# Swaps in a minibinder against trans-aconitate methyltransferase

The target is trans-aconitate methyltransferase from Eubacteriales.

Target sequence: MADWNPEAYLKFEKERSKPSRDLVSRIKLEKPENILDVGCGPGNSTRVLAERWKNAAITAIDNSHAMLEIAKTTNPLVRWLLRDAGQDISDLGQFDLIFSNAVFQWIPDNDLLISRLFAMLEPRGILAVQVPFVNEMLIHQLLLDLVGSAKWSGYFDHIAIPYKVHTPEYYYDVLCELTPEIELWETRYYHLMNSYDDILDLYRSTGLRPYLDCLHEDKMQKEFESDLMLEIMKYYSGSKDGKILFTFDRVFFTATR

Starting binder: GLREELERRMAQIEREVPPEDAEDLAMILLFYMGSRLPSSQIDDFARAFAKLLRELGEAQARK

The predicted pose of the binder on its target:
Amino acid sequence: MADWNPEAYLKFEKERSKPSRDLVSRIKLEKPENILDVGCGPGNSTRVLAERWKNAAITAIDNSHAMLEIAKTTNPLVRWLLRDAGQDISDLGQFDLIFSNAVFQWIPDNDLLISRLFAMLEPRGILAVQVPFVNEMLIHQLLLDLVGSAKWSGYFDHIAIPYKVHTPEYYYDVLCELTPEIELWETRYYHLMNSYDDILDLYRSTGLRPYLDCLHEDKMQKEFESDLMLEIMKYYSGSKDGKILFTFDRVFFTATR
Amino acid sequence: GLREELERRMAQIEREVPPEDAEDLAMILLFYMGSRLPSSQIDDFARAFAKLLRELGEAQARK
Repeated sequence: MADWNPEAYLKFEKERSKPSRDLVSRIKLEKPENILDVGCGPGNSTRVLAERWKNAAITAIDNSHAMLEIAKTTNPLVRWLLRDAGQDISDLGQFDLIFSNAVFQWIPDNDLLISRLFAMLEPRGILAVQVPFVNEMLIHQLLLDLVGSAKWSGYFDHIAIPYKVHTPEYYYDVLCELTPEIELWETRYYHLMNSYDDILDLYRSTGLRPYLDCLHEDKMQKEFESDLMLEIMKYYSGSKDGKILFTFDRVFFTATR
Repeated sequence: GLREELERRMAQIEREVPPEDAEDLAMILLFYMGSRLPSSQIDDFARAFAKLLRELGEAQARK
């Protein structure tokens, strides 16, 4: 009971949702009628869309039945659909805004995905996307070093990790074939962590998950996480106030039809 | 186990947190507990969470 601090927990959620809020704030549409949220998960990013455009009809898709069960409880007015965005979803119709936050890295053939989604835009409609960008992230380097270590490499050799992060150059090359109206930018987020466990918790839900999924036993996953924690503690230094500054880079784009 | 901890924490939210903040804190709890699970356990956890979240919303609506 005494351990509840609602203000601290609500502040944490606000910080975690910042990339989706930043993307939504950059979208230059006043009153879109139809919005598609691609890869909605449990509904966090869909909520950001609904807050900005209270009168829009929102269709939100995800390939996880379990996540959609959660999402449905958060907003019954959204049309929540079980769909695989890696497949043809053009039967869903046309949209003024197609939005996707931290999803494209999970879907193969991003060039085909972008082309399909762009074709589903109304005239003057916008495709708006955020993805992680791992190239300069310390945590990603520590992960790859561990994956390639003598202890762990045998578990990952010859396994295709279903997680692909593309460069901004890749996305521009795909988009410029479709439209001259492109915005592309990168943001480095500085997350203030109270502990090394907070870093691991954040990364476990993102770039770490596909590697953990290659380890089929809970014991092995916990051991891998312990080894990664030792690397985190070695290379991340605490600040004077005891907090740890954790950086996470993200690439954003909008493309107008 | 994990289900019992989830139920306990959701009951705490219902009792102790203002209605306008309850869903936000429940979604934070989802992130916290869910991120610690193997992928094989996510479906069962998510279904249990969804049920409890619906019950929380119904309880808060009666206040």

Every structure, gain, loss and neutral result described here is a computational estimate rather than a measurement.

## Around the binder's helices 2 and 3

Does binding get better or worse when the starting design takes D24E, S35E and F49V? Far worse, the prediction says. In the binder's helix 2, Asp24 originally forms a salt bridge with target Arg47, and Ser35 a backbone hydrogen bond with target Arg209. In helix 3, Phe49 rests on target Ile70. The variant cannot be placed reliably, and no single swap can be blamed.

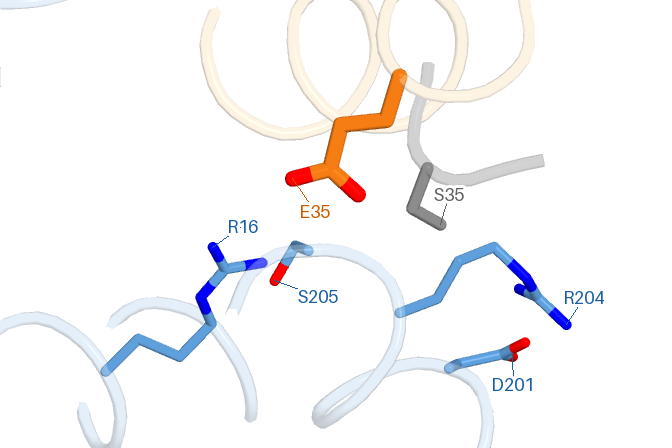
S35E near target Arg16, Asp201, Arg204 and Ser205, with the old side chain gray, the new one orange and target residues blue. Dashes in these pictures mark polar contacts in a single prediction; the text goes by what most predictions agree on, which may be fewer bonds.

If we introduce L37A, should the binder improve? No, expect no meaningful change. This loop position loses its backbone hydrogen bond to target Arg209, and binder Glu23 leaves target Thr74. New packing of binder Phe31 and Ser35 against target Leu202 and Arg204, respectively, may compensate.

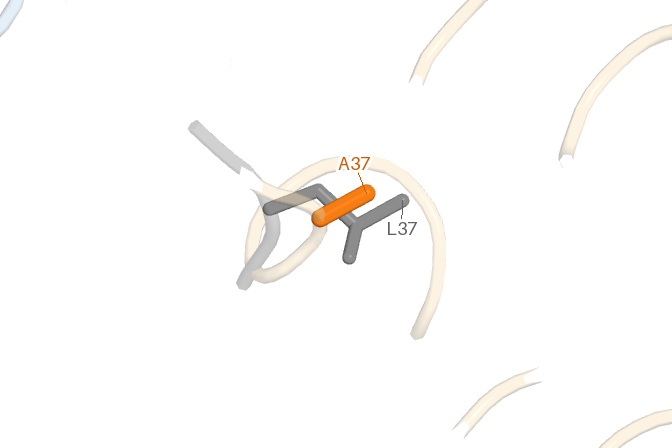
L37A, with no target residue near enough to draw.

What would you expect R54S to do to binding strength? Probably nothing. Binder Arg54, in helix 3, lies against target Thr73, which the shorter serine only grazes, so this contact seems to contribute little.

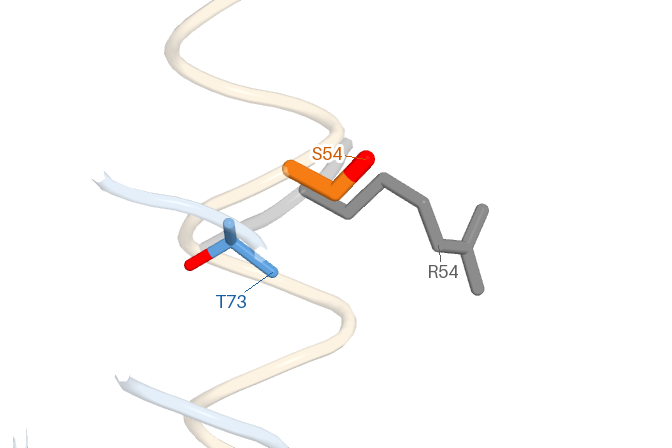
R54S beside target Thr73.

Do D24Y and L37Y together raise affinity? No, predicted affinity falls. Tyrosine at binder position 24 cannot reproduce the salt bridge to target Arg47, a plausible cost. Without a dependable pose, however, the fate of the loop's bond to target Arg209 is unknown.

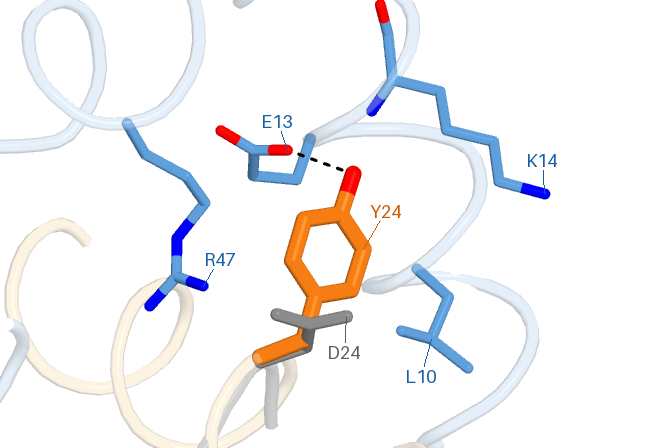
D24Y among target Leu10, Glu13, Lys14 and Arg47.

Is binding better or worse with R47Y? Far better, by the prediction, and this variant becomes the current lead. The binder's own Arg47, in helix 3, has no stable partner on the target. Tyrosine hydrogen-bonds to target His65 and packs against it, Ala66 and Glu69. A ring with a polar tip apparently suits this partly polar patch. An unfavorable approach between binder Arg36 and target Arg204 also disappears.

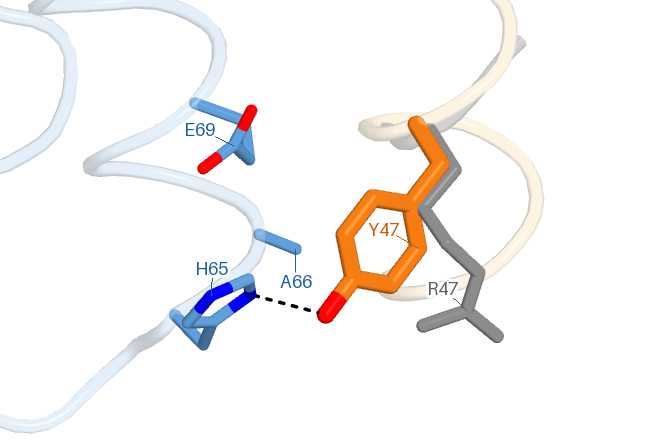
R47Y beside target His65, Ala66 and Glu69.

Should adding E23F, I28M and S39Q improve the current lead? No, expect a steep decline. Beforehand, binder Glu23 touches target Thr74, Ile28 sits against target Tyr9, Leu10 and Glu13, and Ser39 hydrogen-bonds to target Asp213. The trial alters helices 2 and 3 at once and yields no trustworthy pose, leaving the cause unresolved.

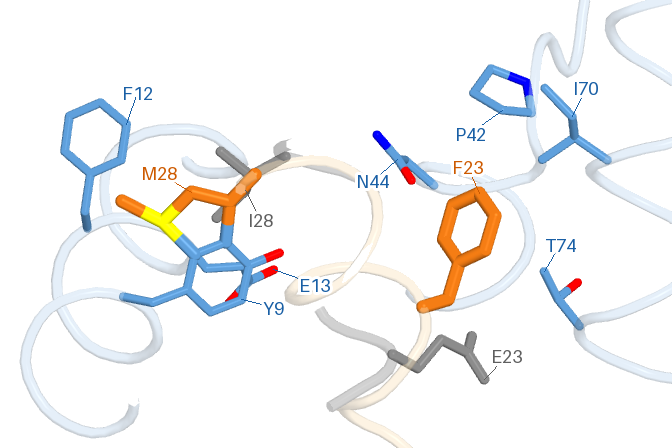
I28M and E23F with target Tyr9, Phe12, Glu13, Pro42, Asn44, Ile70 and Thr74.

What might M33G, I42L and L53S do to binding? They are predicted to weaken it greatly. Binder Met33 has no lasting target contact, while Ile42 and Leu53 in helix 3 meet target Arg209 and Thr73. No convincing pose emerges. Glycine could destabilize helix 2, and serine gives up nonpolar surface, but neither effect is isolated.

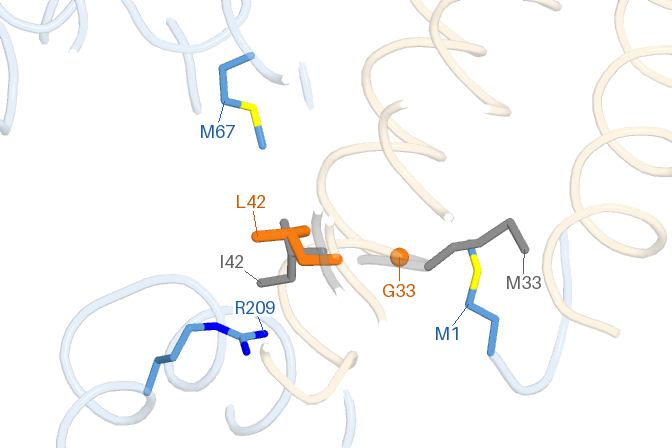
I42L and M33G laid onto the earlier design's pose, with target Met1, Met67 and Arg209.

Is the combination of L25W, M27E and S39K a gain in affinity? No, computed affinity drops sharply. In the current lead, Leu25 meets target Pro6 and Leu10, Met27 meets target Pro42, Ile70 and Thr74, and Ser39 bonds to target Asp213. Added bulk and charge may disrupt the largely nonpolar packing, though the variant's placement is too uncertain to tell.

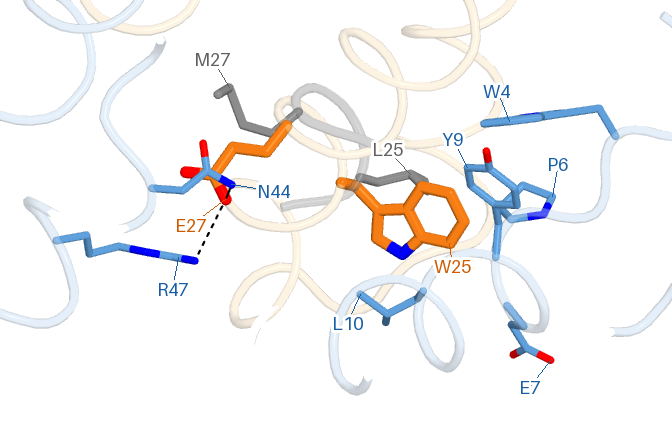
M27E and L25W near target Trp4, Pro6, Tyr9, Leu10, Asn44 and Arg47.

## The loop and its flanking helices

Is the P38H variant a stronger or a weaker binder than the current lead? Weaker, according to the prediction. Binder Pro38, in the loop, only brushes target Arg209 and Asp218, whereas histidine hydrogen-bonds to target Asp218 and Gln221. These added contacts do not explain the decline; perhaps proline's rigidity matters more.

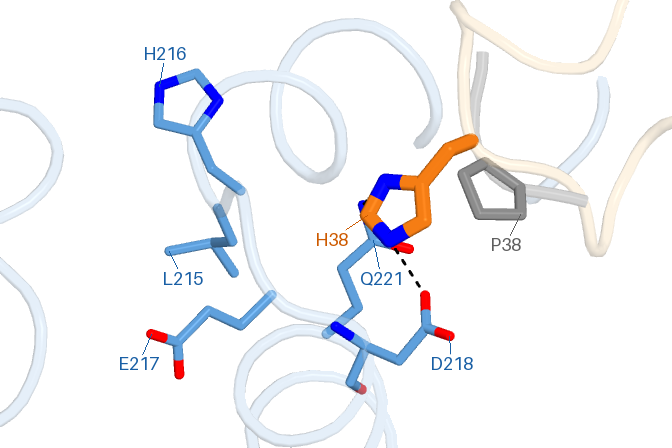
P38H near target Leu215, His216, Glu217, Asp218 and Gln221.

Would D21I with G34Q improve the binder? No, little change is expected. Neither aspartate nor isoleucine at binder position 21 holds a steady target contact in this comparison. Farther along helix 2, Gln34 turns glycine's faint contact with target Arg209 into a backbone hydrogen bond, without evident benefit.

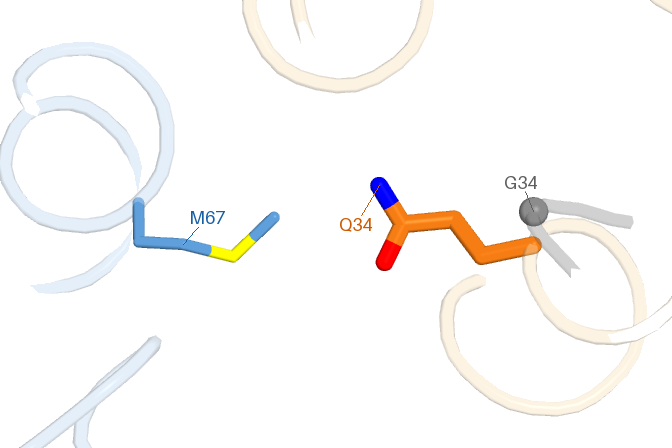
G34Q beside target Met67.

How should Y47H and R54N affect binding strength? They are expected to weaken it. Binder His47 hydrogen-bonds to target Glu69 but loses tyrosine's contacts with target His65 and Ala66, and binder Arg36 again nears target Arg204. Binder Asn54 scarcely reaches target Thr73. Since loosening that contact is harmless with R54S, losing the tyrosine is the likelier cause.

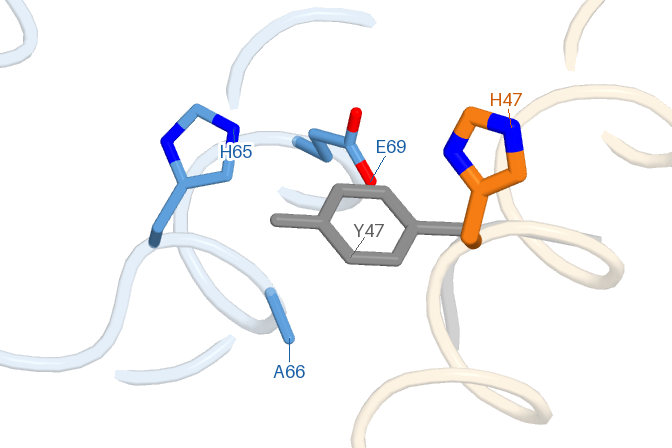
Y47H beside target His65, Ala66 and Glu69.

## The middle of helix 2

Do L30F and F31D increase affinity? Yes, predicted affinity improves, and both enter the current lead. Binder Phe30 keeps leucine's contacts with target Pro42 and Ile70 and adds target Met67, plausibly covering this nonpolar patch better. Position 31 makes only glancing contacts before and after, while binder Glu23 gains a salt bridge to target Arg47. The trial does not separate the two swaps.

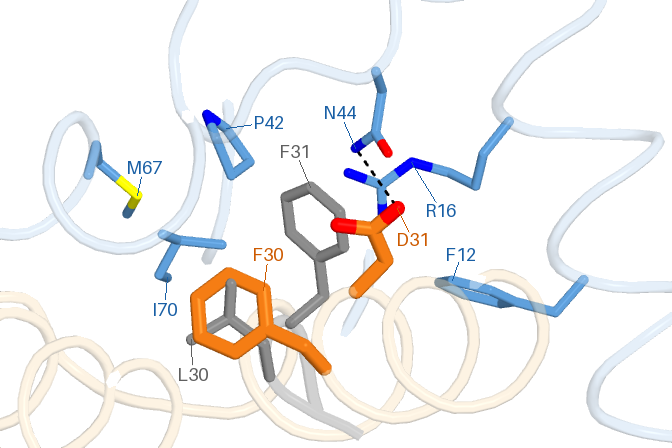
L30F and F31D with target Phe12, Arg16, Pro42, Asn44, Met67 and Ile70.

Does binding get worse or better with L25V, I28G and D31F? Better, as modelled, so all three join the current lead. Binder Val25 meets target Pro6, Tyr9 and Leu10, where leucine meets target Trp4. Binder Gly28 gives up most of isoleucine's contact with target Tyr9 and Glu13, while the restored Phe31 settles against target Arg16, Pro42 and Asn44.

Binder Glu16, Val17 and Asp24 also gain contacts with target Trp4, Pro6 and Leu10, respectively, though binder Met27 and Phe30 lose target Thr74 and Pro42. Smaller side chains may let the helix seat differently, but the credit belongs to the set.

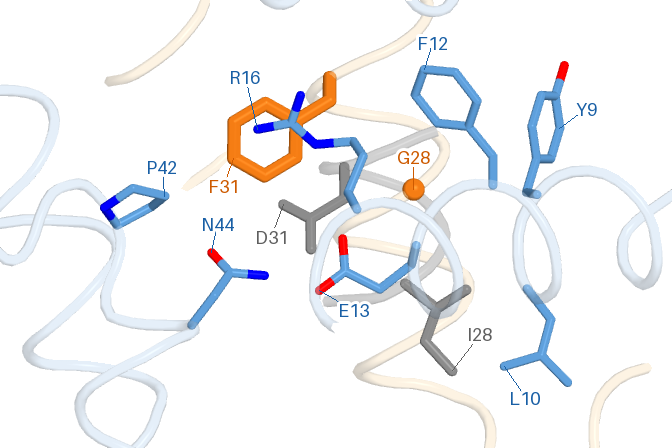
D31F and I28G with target Tyr9, Phe12, Glu13, Arg16, Pro42 and Asn44.

If we introduce M27W and F30I, should we expect improvement? No, a large decline is predicted. Binder Trp27 still touches target Glu13 but trades methionine's contacts with target Pro42 and Ile70 for Asn44 and Thr74. Binder Ile30 loses phenylalanine's hold on target Met67 and Ile70. Both positions withdraw from the nonpolar patch, which probably outweighs binder Ala46 reaching target Ile70.

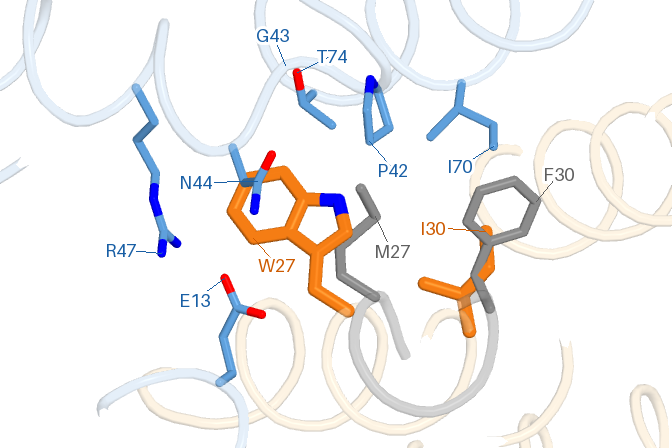
M27W and F30I with target Glu13, Pro42, Asn44, Ile70 and Thr74.

## Helix 3 and the target helix opposite

What, if anything, would A50K do to binding? It is predicted to weaken it severely. Like alanine, binder Lys50 lies against target Glu69 and Ile70, and it adds a salt bridge to that glutamate. Elsewhere, though, binder Glu16 and Asp24 lose target Trp4 and Leu10. Accommodating the long side chain may shift the whole binder.

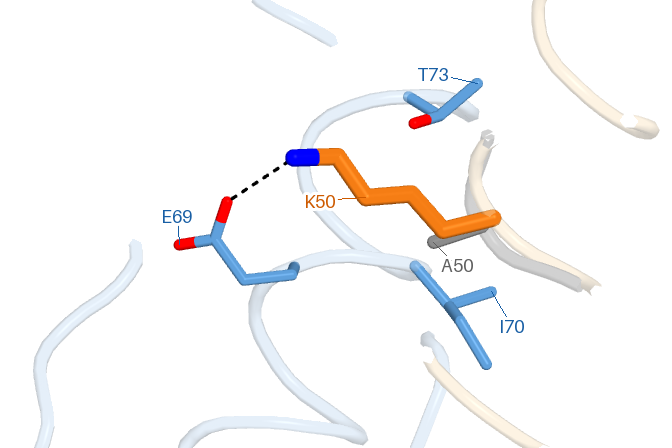
A50K beside target Glu69, Ile70 and Thr73.

Is D43E an affinity-raising swap? No, computed affinity is about unchanged. Binder Asp43 rests on target Ala66, which glutamate only skims. New packing of binder Glu16 on target Trp4 and binder Ile42 on target Arg209 may offset that loss.

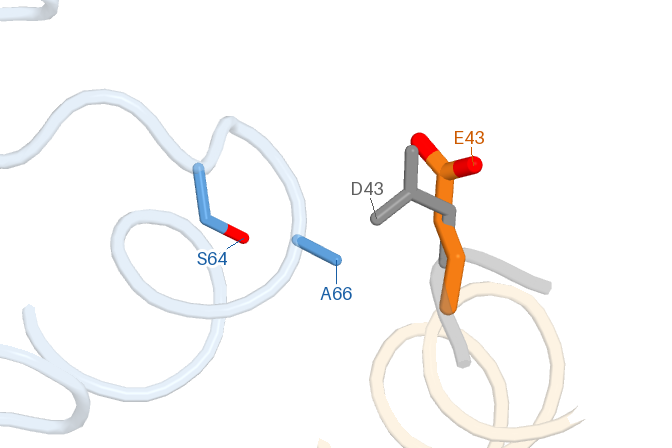
D43E beside target Ser64 and Ala66.

Is binding better or worse with L37D and Y47E? Far worse, in the prediction. Binder Asp37 loses the backbone hydrogen bond to target Arg209, and nearby Ser39 loses its bond to target Asp213. Of tyrosine's partners, binder Glu47 retains only target Ala66, and its charge may repel target Glu69. The neutral L37A trial points suspicion toward position 47, but a charged loop residue could also hurt.

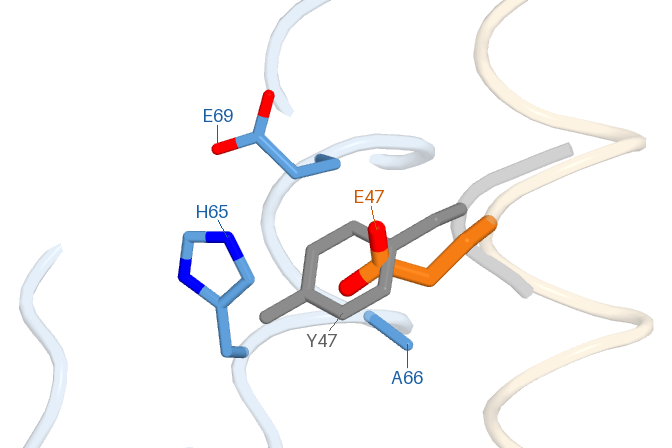
Y47E beside target His65, Ala66 and Glu69.

## The whole interface

The best design overall carries L25V, I28G, L30F and R47Y, and is predicted to bind far better than the start.

Its sequence: GLREELERRMAQIEREVPPEDAEDVAMGLFFYMGSRLPSSQIDDFAYAFAKLLRELGEAQARK

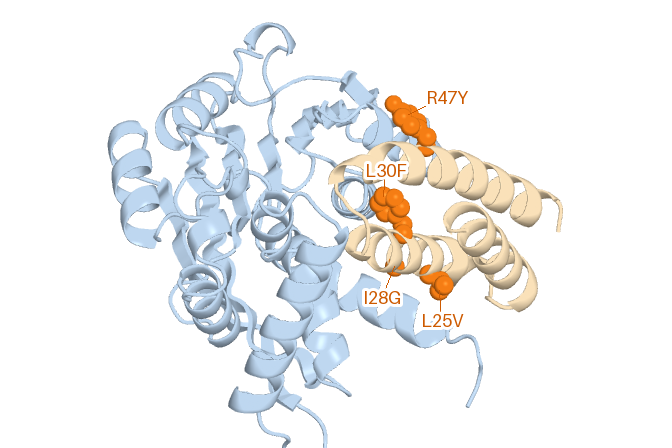
The final complex, with the target pale blue, the binder pale orange and side chains that differ from the start as orange spheres.

The predictions most clearly favor tyrosine at binder position 47, against target His65, Ala66 and Glu69, with a small alanine at position 50. In helix 2, on evidence from combined swaps, they favor Met27 and Phe30 over target Pro42, Met67 and Ile70, and small residues at positions 25 and 28 alongside Phe31. The favored design also keeps acidic residues at positions 23 and 24 facing target Arg47, and Ser39 bonded to target Asp213.

Binder positions 43 and 54 tolerate the swaps tried alone. The predictions argue against histidine at 38, lysine at 50, replacing Tyr47, or pulling positions 27 and 30 off their nonpolar patch. On this target, they favor preserving that packing over simply adding hydrogen bonds or salt bridges.